Researcher: How does a small helical protein hold on to a surface crowded with positive charge and broken by a few nonpolar side chains? That is the problem posed by this site on a bacterial addiction module toxin of the RelE/StbE family.

Target sequence: MPAKYLSTDKSVQKQLKKLPLHINEKVIKVLSVIQENPLSGVRLHGDLKNYYKFRVGDYRIIYKFDKTLSIVEILKVEHRQGVYR

Starting 66-residue minibinder: SRDRRILRRSAREVRRMALAGEQTIDSIQRQFGRQLRRLLPGRPRVVFDMLLDLHDVAEEAQAELQ

Predicted complex (target, then binder):
């Protein structure tokens, strides 16, 4: 079920501008995939319930989906942190 | 920094718990949500960001069990 709207705020727009070109191109394609099927991401658990993650290489897109308003809200696009021991 | 030390310690604990195979990611996330909010009062964005990282740690650890 496609979402009618996909929202990015100024912080996310800055994150997109910082991406290497090849990653930016992949992320833009993934944003379209997410808008076409908002439930295709990995649903997060616990206190992150109702948030989703979609991986693009070493980067991740964090978003939520408001089914009532039909809006995908992109919250973060960022490089994954390294593994902690 | 203190934040970095908290995240590193939490990540080690989350990894240990996930590798033990006795708790779900959901349970681990809720436990650390409570702990981080106690350690970082009034800083919900920092807690949110740490929980995102800890979720990845738990997922990666569970993938290693296969």

Modeller: Every structure and outcome here is computed, and none is measured. At the start, the binder's third helix sets acidic residues against target K53, R55, R60, K76 and R80, with nonpolar side chains around target L48. Its second helix follows the target loop from H45 to D47.

Researcher: If we make the binder substitutions L52->I, H55->D and E59->T, do we lose affinity?

Modeller: Yes, predicted affinity falls sharply. L52 packs against target L48, I62 and K76, H55 hydrogen-bonds to the target H45 backbone, and E59 pairs with target K53 and R55. The new design has no reliable pose, so the cause is unclear.

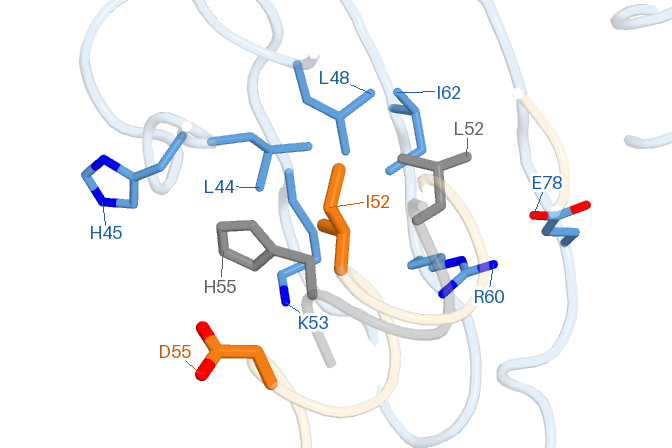
L52->I and H55->D overlaid on the earlier pose near target H45, L48 and I62, with old side chains gray, new ones orange and target residues blue. Here and below, any dashes link polar atoms that lie close in one sampled model; a bond that most other predictions lack is treated as absent in the text.

Researcher: After R15->W, D26->Q and Q29->T, does the binder attach better?

Modeller: No, it is predicted to attach less well. R15 only grazes the target, but D26 and Q29 both rest on target H45. Disturbing that loop contact may matter, though the resulting pose is uncertain.

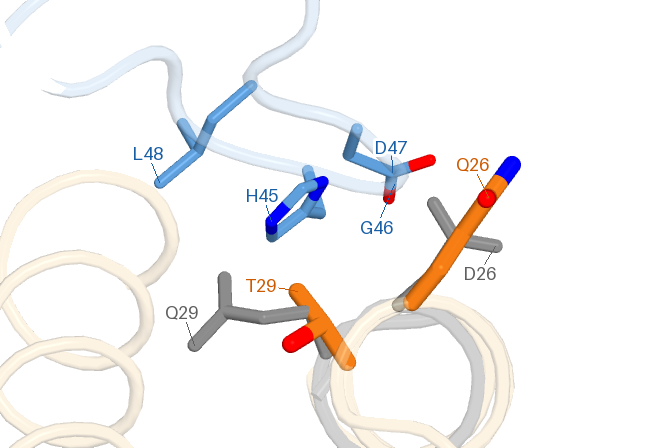
D26->Q and Q29->T beside target H45 and G46.

Researcher: Do R30->I and E59->K weaken the interaction?

Modeller: Yes, the modelled interaction weakens, with no dependable pose. R30 lies against target G46 in the lead. Lysine at binder position 59 would face target K53 and R55, plausibly trading attraction for repulsion.

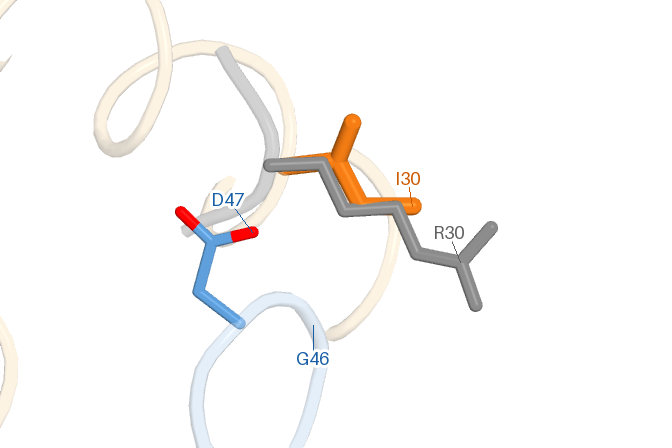
R30->I near target G46 and D47.

Researcher: How do R12->K, D49->S and D56->N compare with the current lead?

Modeller: Binding is likely impaired, and the pose unresolved. R12 has no steady contact, but D49 pairs with target K76, and D56 with target K53, R55, R60 and R80. Neutralizing both acids probably costs those salt bridges.

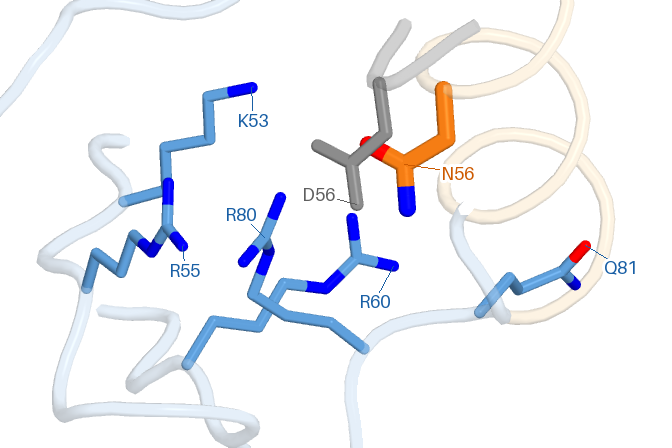
D56->N among target K53, R55, R60 and R80.

Researcher: What is the expected effect of L7->V, L51->G and D56->S?

Modeller: They are expected to diminish binding greatly, and no pose is convincing. L7 sits clear of the target. Glycine removes the side chain that meets target L48 and tends to loosen helices, while serine again strips the charge from binder position 56.

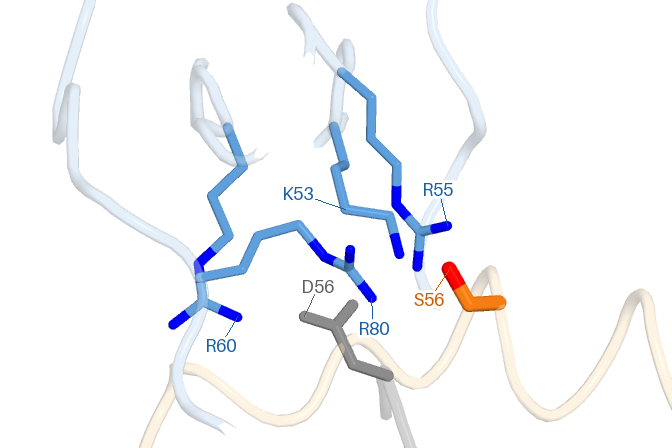
D56->S overlaid on the earlier pose among target K53, R55, R60 and R80.

Researcher: Do we lose affinity with R12->E and Q29->L?

Modeller: No, predicted affinity is kept, and the lead stays. Binder position 12 remains off the interface, and leucine lies on target H45 as glutamine does, suggesting that this contact needs no amide. Binder L52 loses touch with target L48 at little apparent cost.

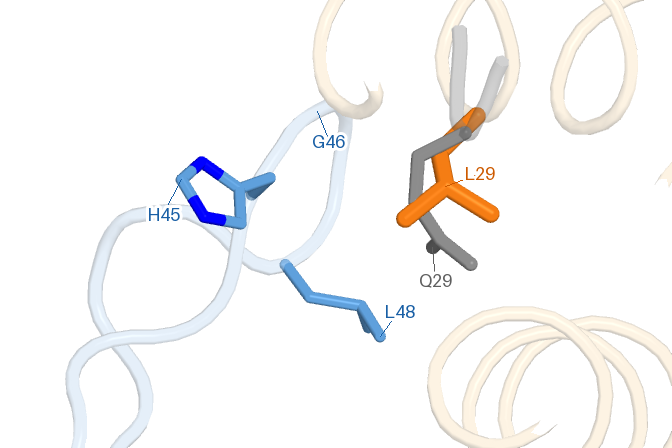
Q29->L beside target H45 and L48.

Researcher: Does the binder attach better after F48->I and E59->K?

Modeller: No, predicted attachment is poorer, and the pose unreliable. The F48 ring spans target L48, Y51 and K76, which a smaller, branched side chain may fail to cover. The charge reversal could also explain the loss.

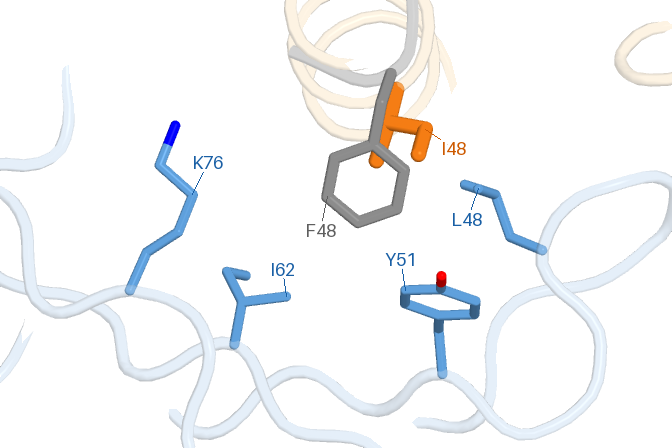
F48->I near target L48, Y51 and K76.

Researcher: Do L7->I, R12->S and D26->S weaken the interaction?

Modeller: No, it is essentially unaffected in the prediction. I7 reaches target V83, and S12 stays free. S26 only brushes the loop, without the hydrogen bond D26 makes to the target G46 backbone. Gain and loss may cancel, and the lead is unchanged.

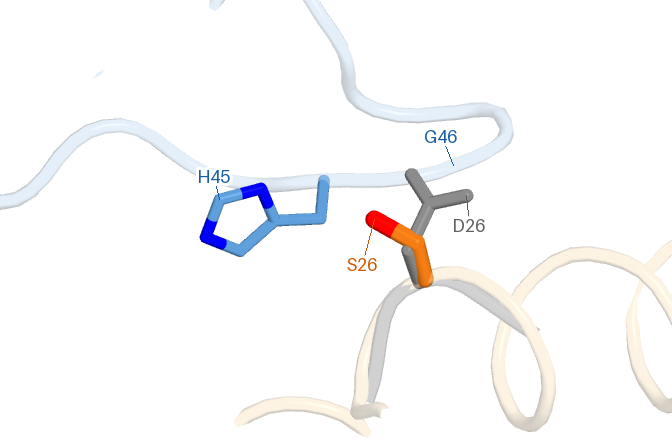
D26->S beside target H45 and G46.

Researcher: Where do R8->P and E59->K stand against the current lead?

Modeller: Binding is likely impaired, with no trustworthy pose. R8 only skims target Y84 and R85, but proline can break the first helix. Every design carrying K59 has slipped, which points toward charge repulsion without isolating it.

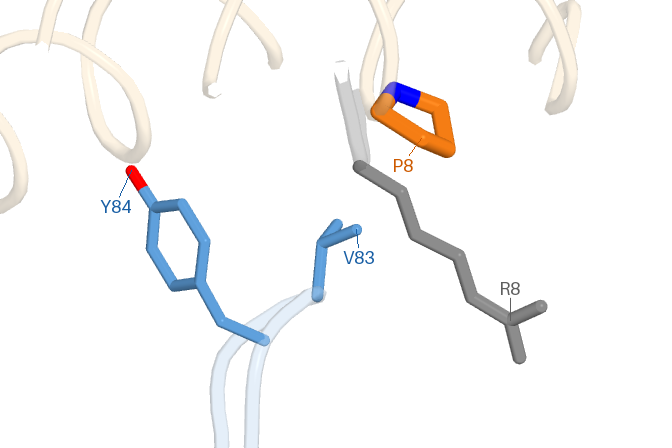
R8->P near target V83 and Y84.

Researcher: What should we expect from S27->A, V46->I and E60->D?

Modeller: They are expected to enhance binding greatly, and all three enter the current lead. E60 pairs with target R80, whereas the shorter D60 bridges both R55 and R80. A27 and I46 make no steady contact but may stabilize their helices, so the credit cannot be assigned. Binder L51 gains contact with target D47, and L52 and H55 gain hydrogen bonds to target R60 and K53, although the second helix loses some loop contacts.

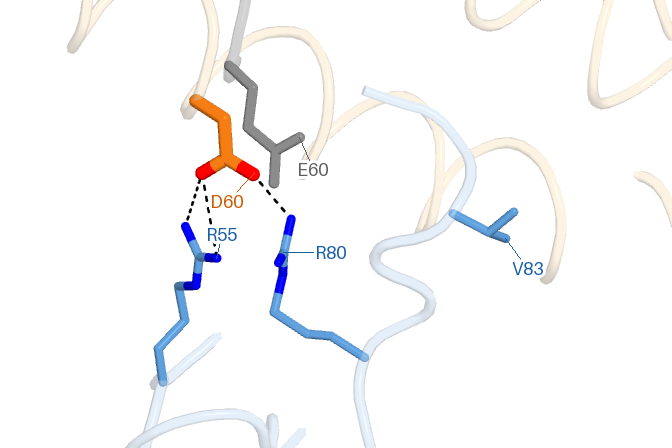
E60->D near target R55 and R80.

Researcher: Do L7->F, L52->P and V57->I cost affinity?

Modeller: Yes, predicted affinity drops steeply, and no clear pose remains. L7 is free and V57 touches target Y84. Proline is the likeliest cause, since it would replace the well-packed L52 and distort the main binding helix.

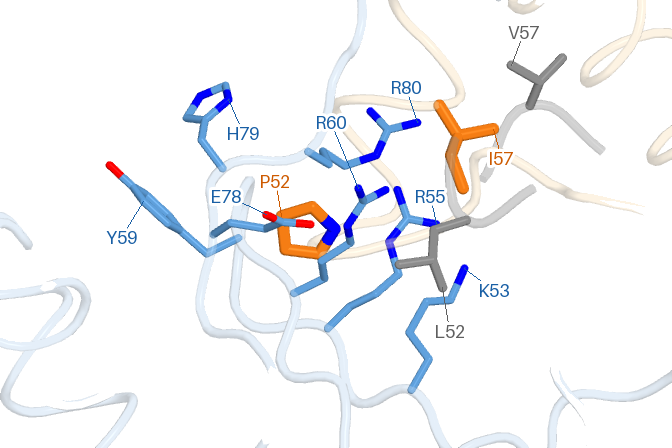
L52->P and V57->I overlaid on the earlier pose near target R55, R60 and R80.

Researcher: With R37->E and D53->E, does the binder attach better?

Modeller: No, it is predicted to attach far less well. E53 keeps the salt bridge to target R60 and adds contact with Q81. However, R37's salt bridge to target D47 gives way to two neighbouring negative charges, and binder L51 leaves D47 too. That suggests this spot needs a positive partner.

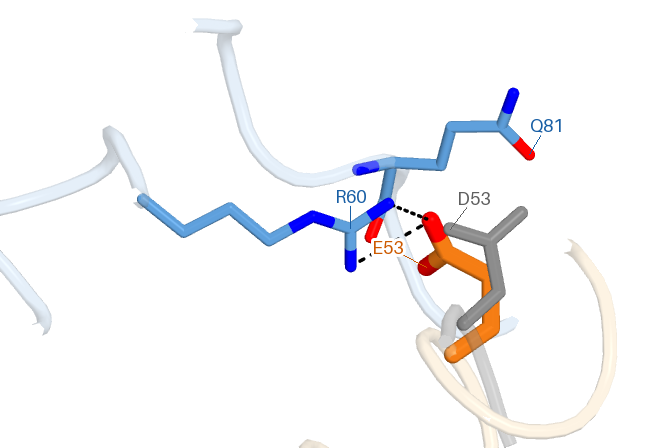
D53->E beside target R60 and Q81.

Researcher: Do L7->F and Q29->R weaken the interaction?

Modeller: Yes, the computed interaction weakens greatly, leaving the pose in doubt. L7 has no steady contact and Q29 now only grazes target L48, so lost contacts explain little. Added bulk, or added positive charge near a basic target, might be responsible.

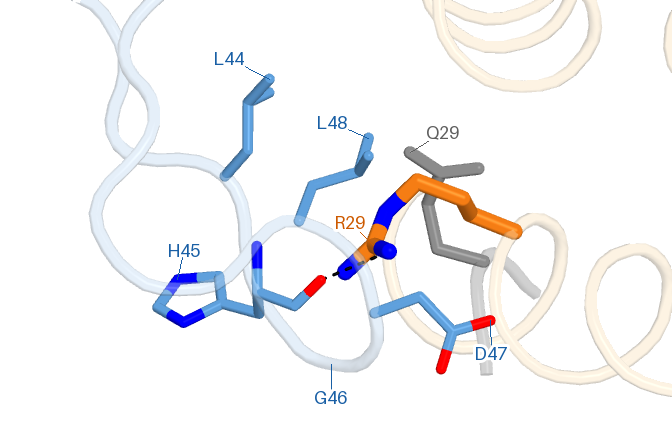
Q29->R near target H45 and L48.

Researcher: How do D26->E, L51->F and D53->N compare with the current lead?

Modeller: Binding is likely much impaired, with no settled pose. D26 rests on target H45, L51 on target D47 and L48, and D53 pairs with target R60. The larger side chains may crowd the loop, and asparagine cannot form that salt bridge.

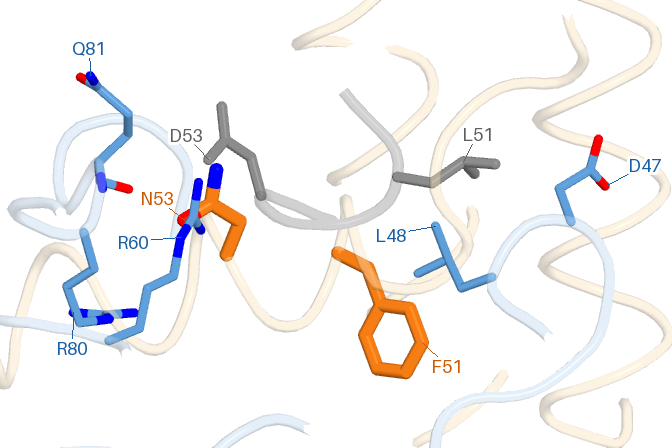
L51->F and D53->N overlaid on the earlier pose near target D47, L48 and R60.

Researcher: What effect is expected from Q29->M and H55->D?

Modeller: They are expected to enhance binding, and both join the current lead. Flexible, nonpolar M29 packs against target H45, which Q29 had left. D55 keeps contact with target L44 and exchanges histidine's hydrogen bond to target K53 for bonds to the H45 backbone and side chain. Binder I25 and D26 regain their hold on the loop, and R8 bonds to the target R85 backbone, though a few contacts elsewhere go. D55 also appeared in the first design, so its surroundings seem to matter.

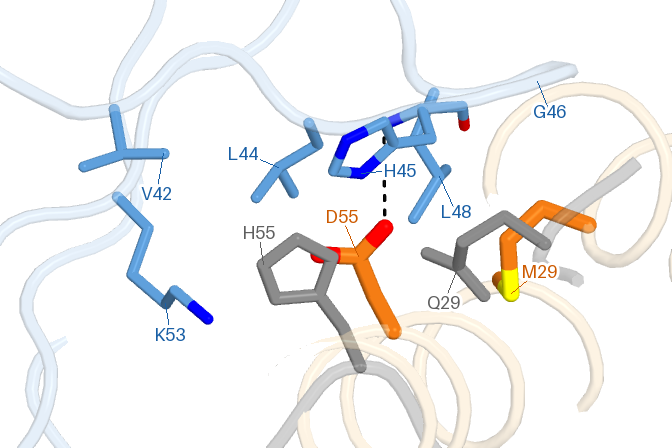
H55->D and Q29->M around target L44 and H45.

Researcher: If we make A18->V, L52->I and E59->T, do we lose affinity?

Modeller: Yes, predicted affinity falls heavily, and the pose is undetermined. A18 is off the interface, while L52 packs on target L48, I62 and K76, and E59 pairs with target K53 and R55. The I52 and T59 combination fared badly in the first design too, and both side chains branch close to the backbone, which helices disfavor.

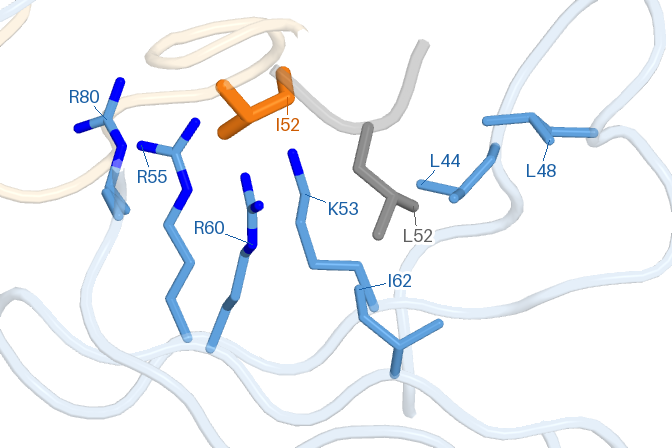
L52->I overlaid on the earlier pose near target L48 and I62.

Researcher: After R45->Q and E59->T, does the binder attach better?

Modeller: No, it is predicted to attach about as before, so the lead stays. Q45 grazes target K76, where R45 had no steady contact. T59 gives up the salt bridges and only brushes target H45 and K53, while binder V57 leaves target V83. Those bridges seem dispensable here, shifting suspicion for the earlier losses toward I52.

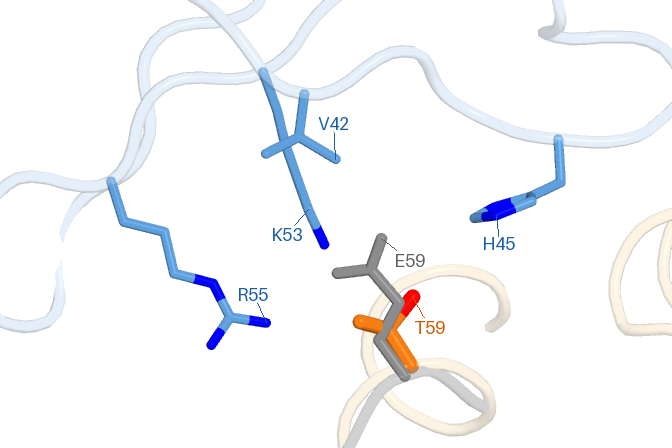
E59->T near target H45, K53 and R55.

Researcher: Do R8->Q, D26->H and E59->R weaken the interaction?

Modeller: Yes, the predicted weakening is large. H26 retains the bond to the target G46 backbone, but Q8 loses the one to target R85. R59 puts positive charge beside target K53, and binder D60 loses its bridge to target R55. Together with the lysine designs, this suggests that position 59 tolerates losing its charge better than reversing it.

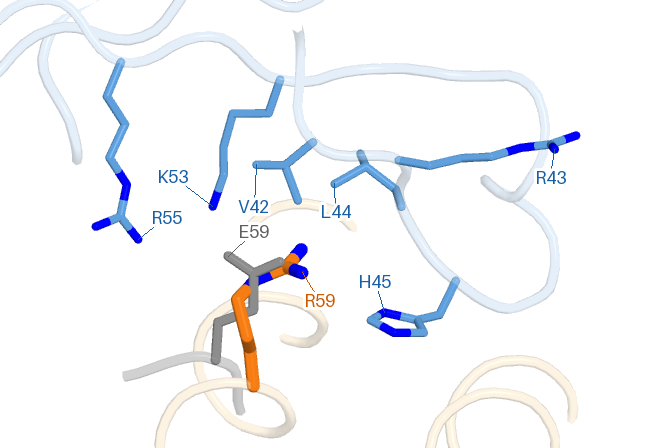
E59->R near target K53 and R55.

Researcher: Which design is best overall?

Modeller: The one carrying S27->A, Q29->M, V46->I, H55->D and E60->D. It has a confidently modelled interface and is predicted to bind far better than the start.

Final sequence: SRDRRILRRSAREVRRMALAGEQTIDAIMRQFGRQLRRLLPGRPRIVFDMLLDLDDVAEDAQAELQ

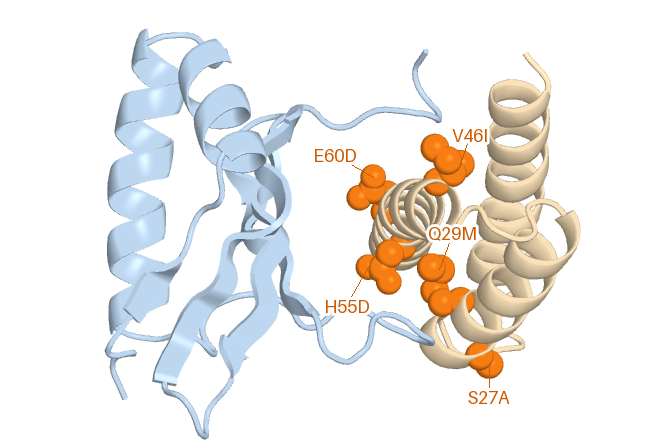
The final complex, with the target pale blue, the binder pale orange and side chains that differ from the start as orange spheres.

Researcher: What does this target want from a binder?

Modeller: The predictions favor an acidic third helix, with D49 facing target K76, D53 facing target R60, and D56 and D60 engaging the basic cluster around target R55 and R80. Beside these, they favor nonpolar F48, L51 and L52 around target L48. The target's H45 loop suits packing from binder I25 and M29 and hydrogen bonds from D55, and target D47 suits a positive partner such as R37.

Binder position 12 appears permissive, and 59 accepts glutamate or threonine. The predictions argue against positive charge at 59, negative charge at 37, neutralizing 56, replacing L52, and putting proline or glycine into the helices. Since substitutions always come in groups, each preference remains an inference.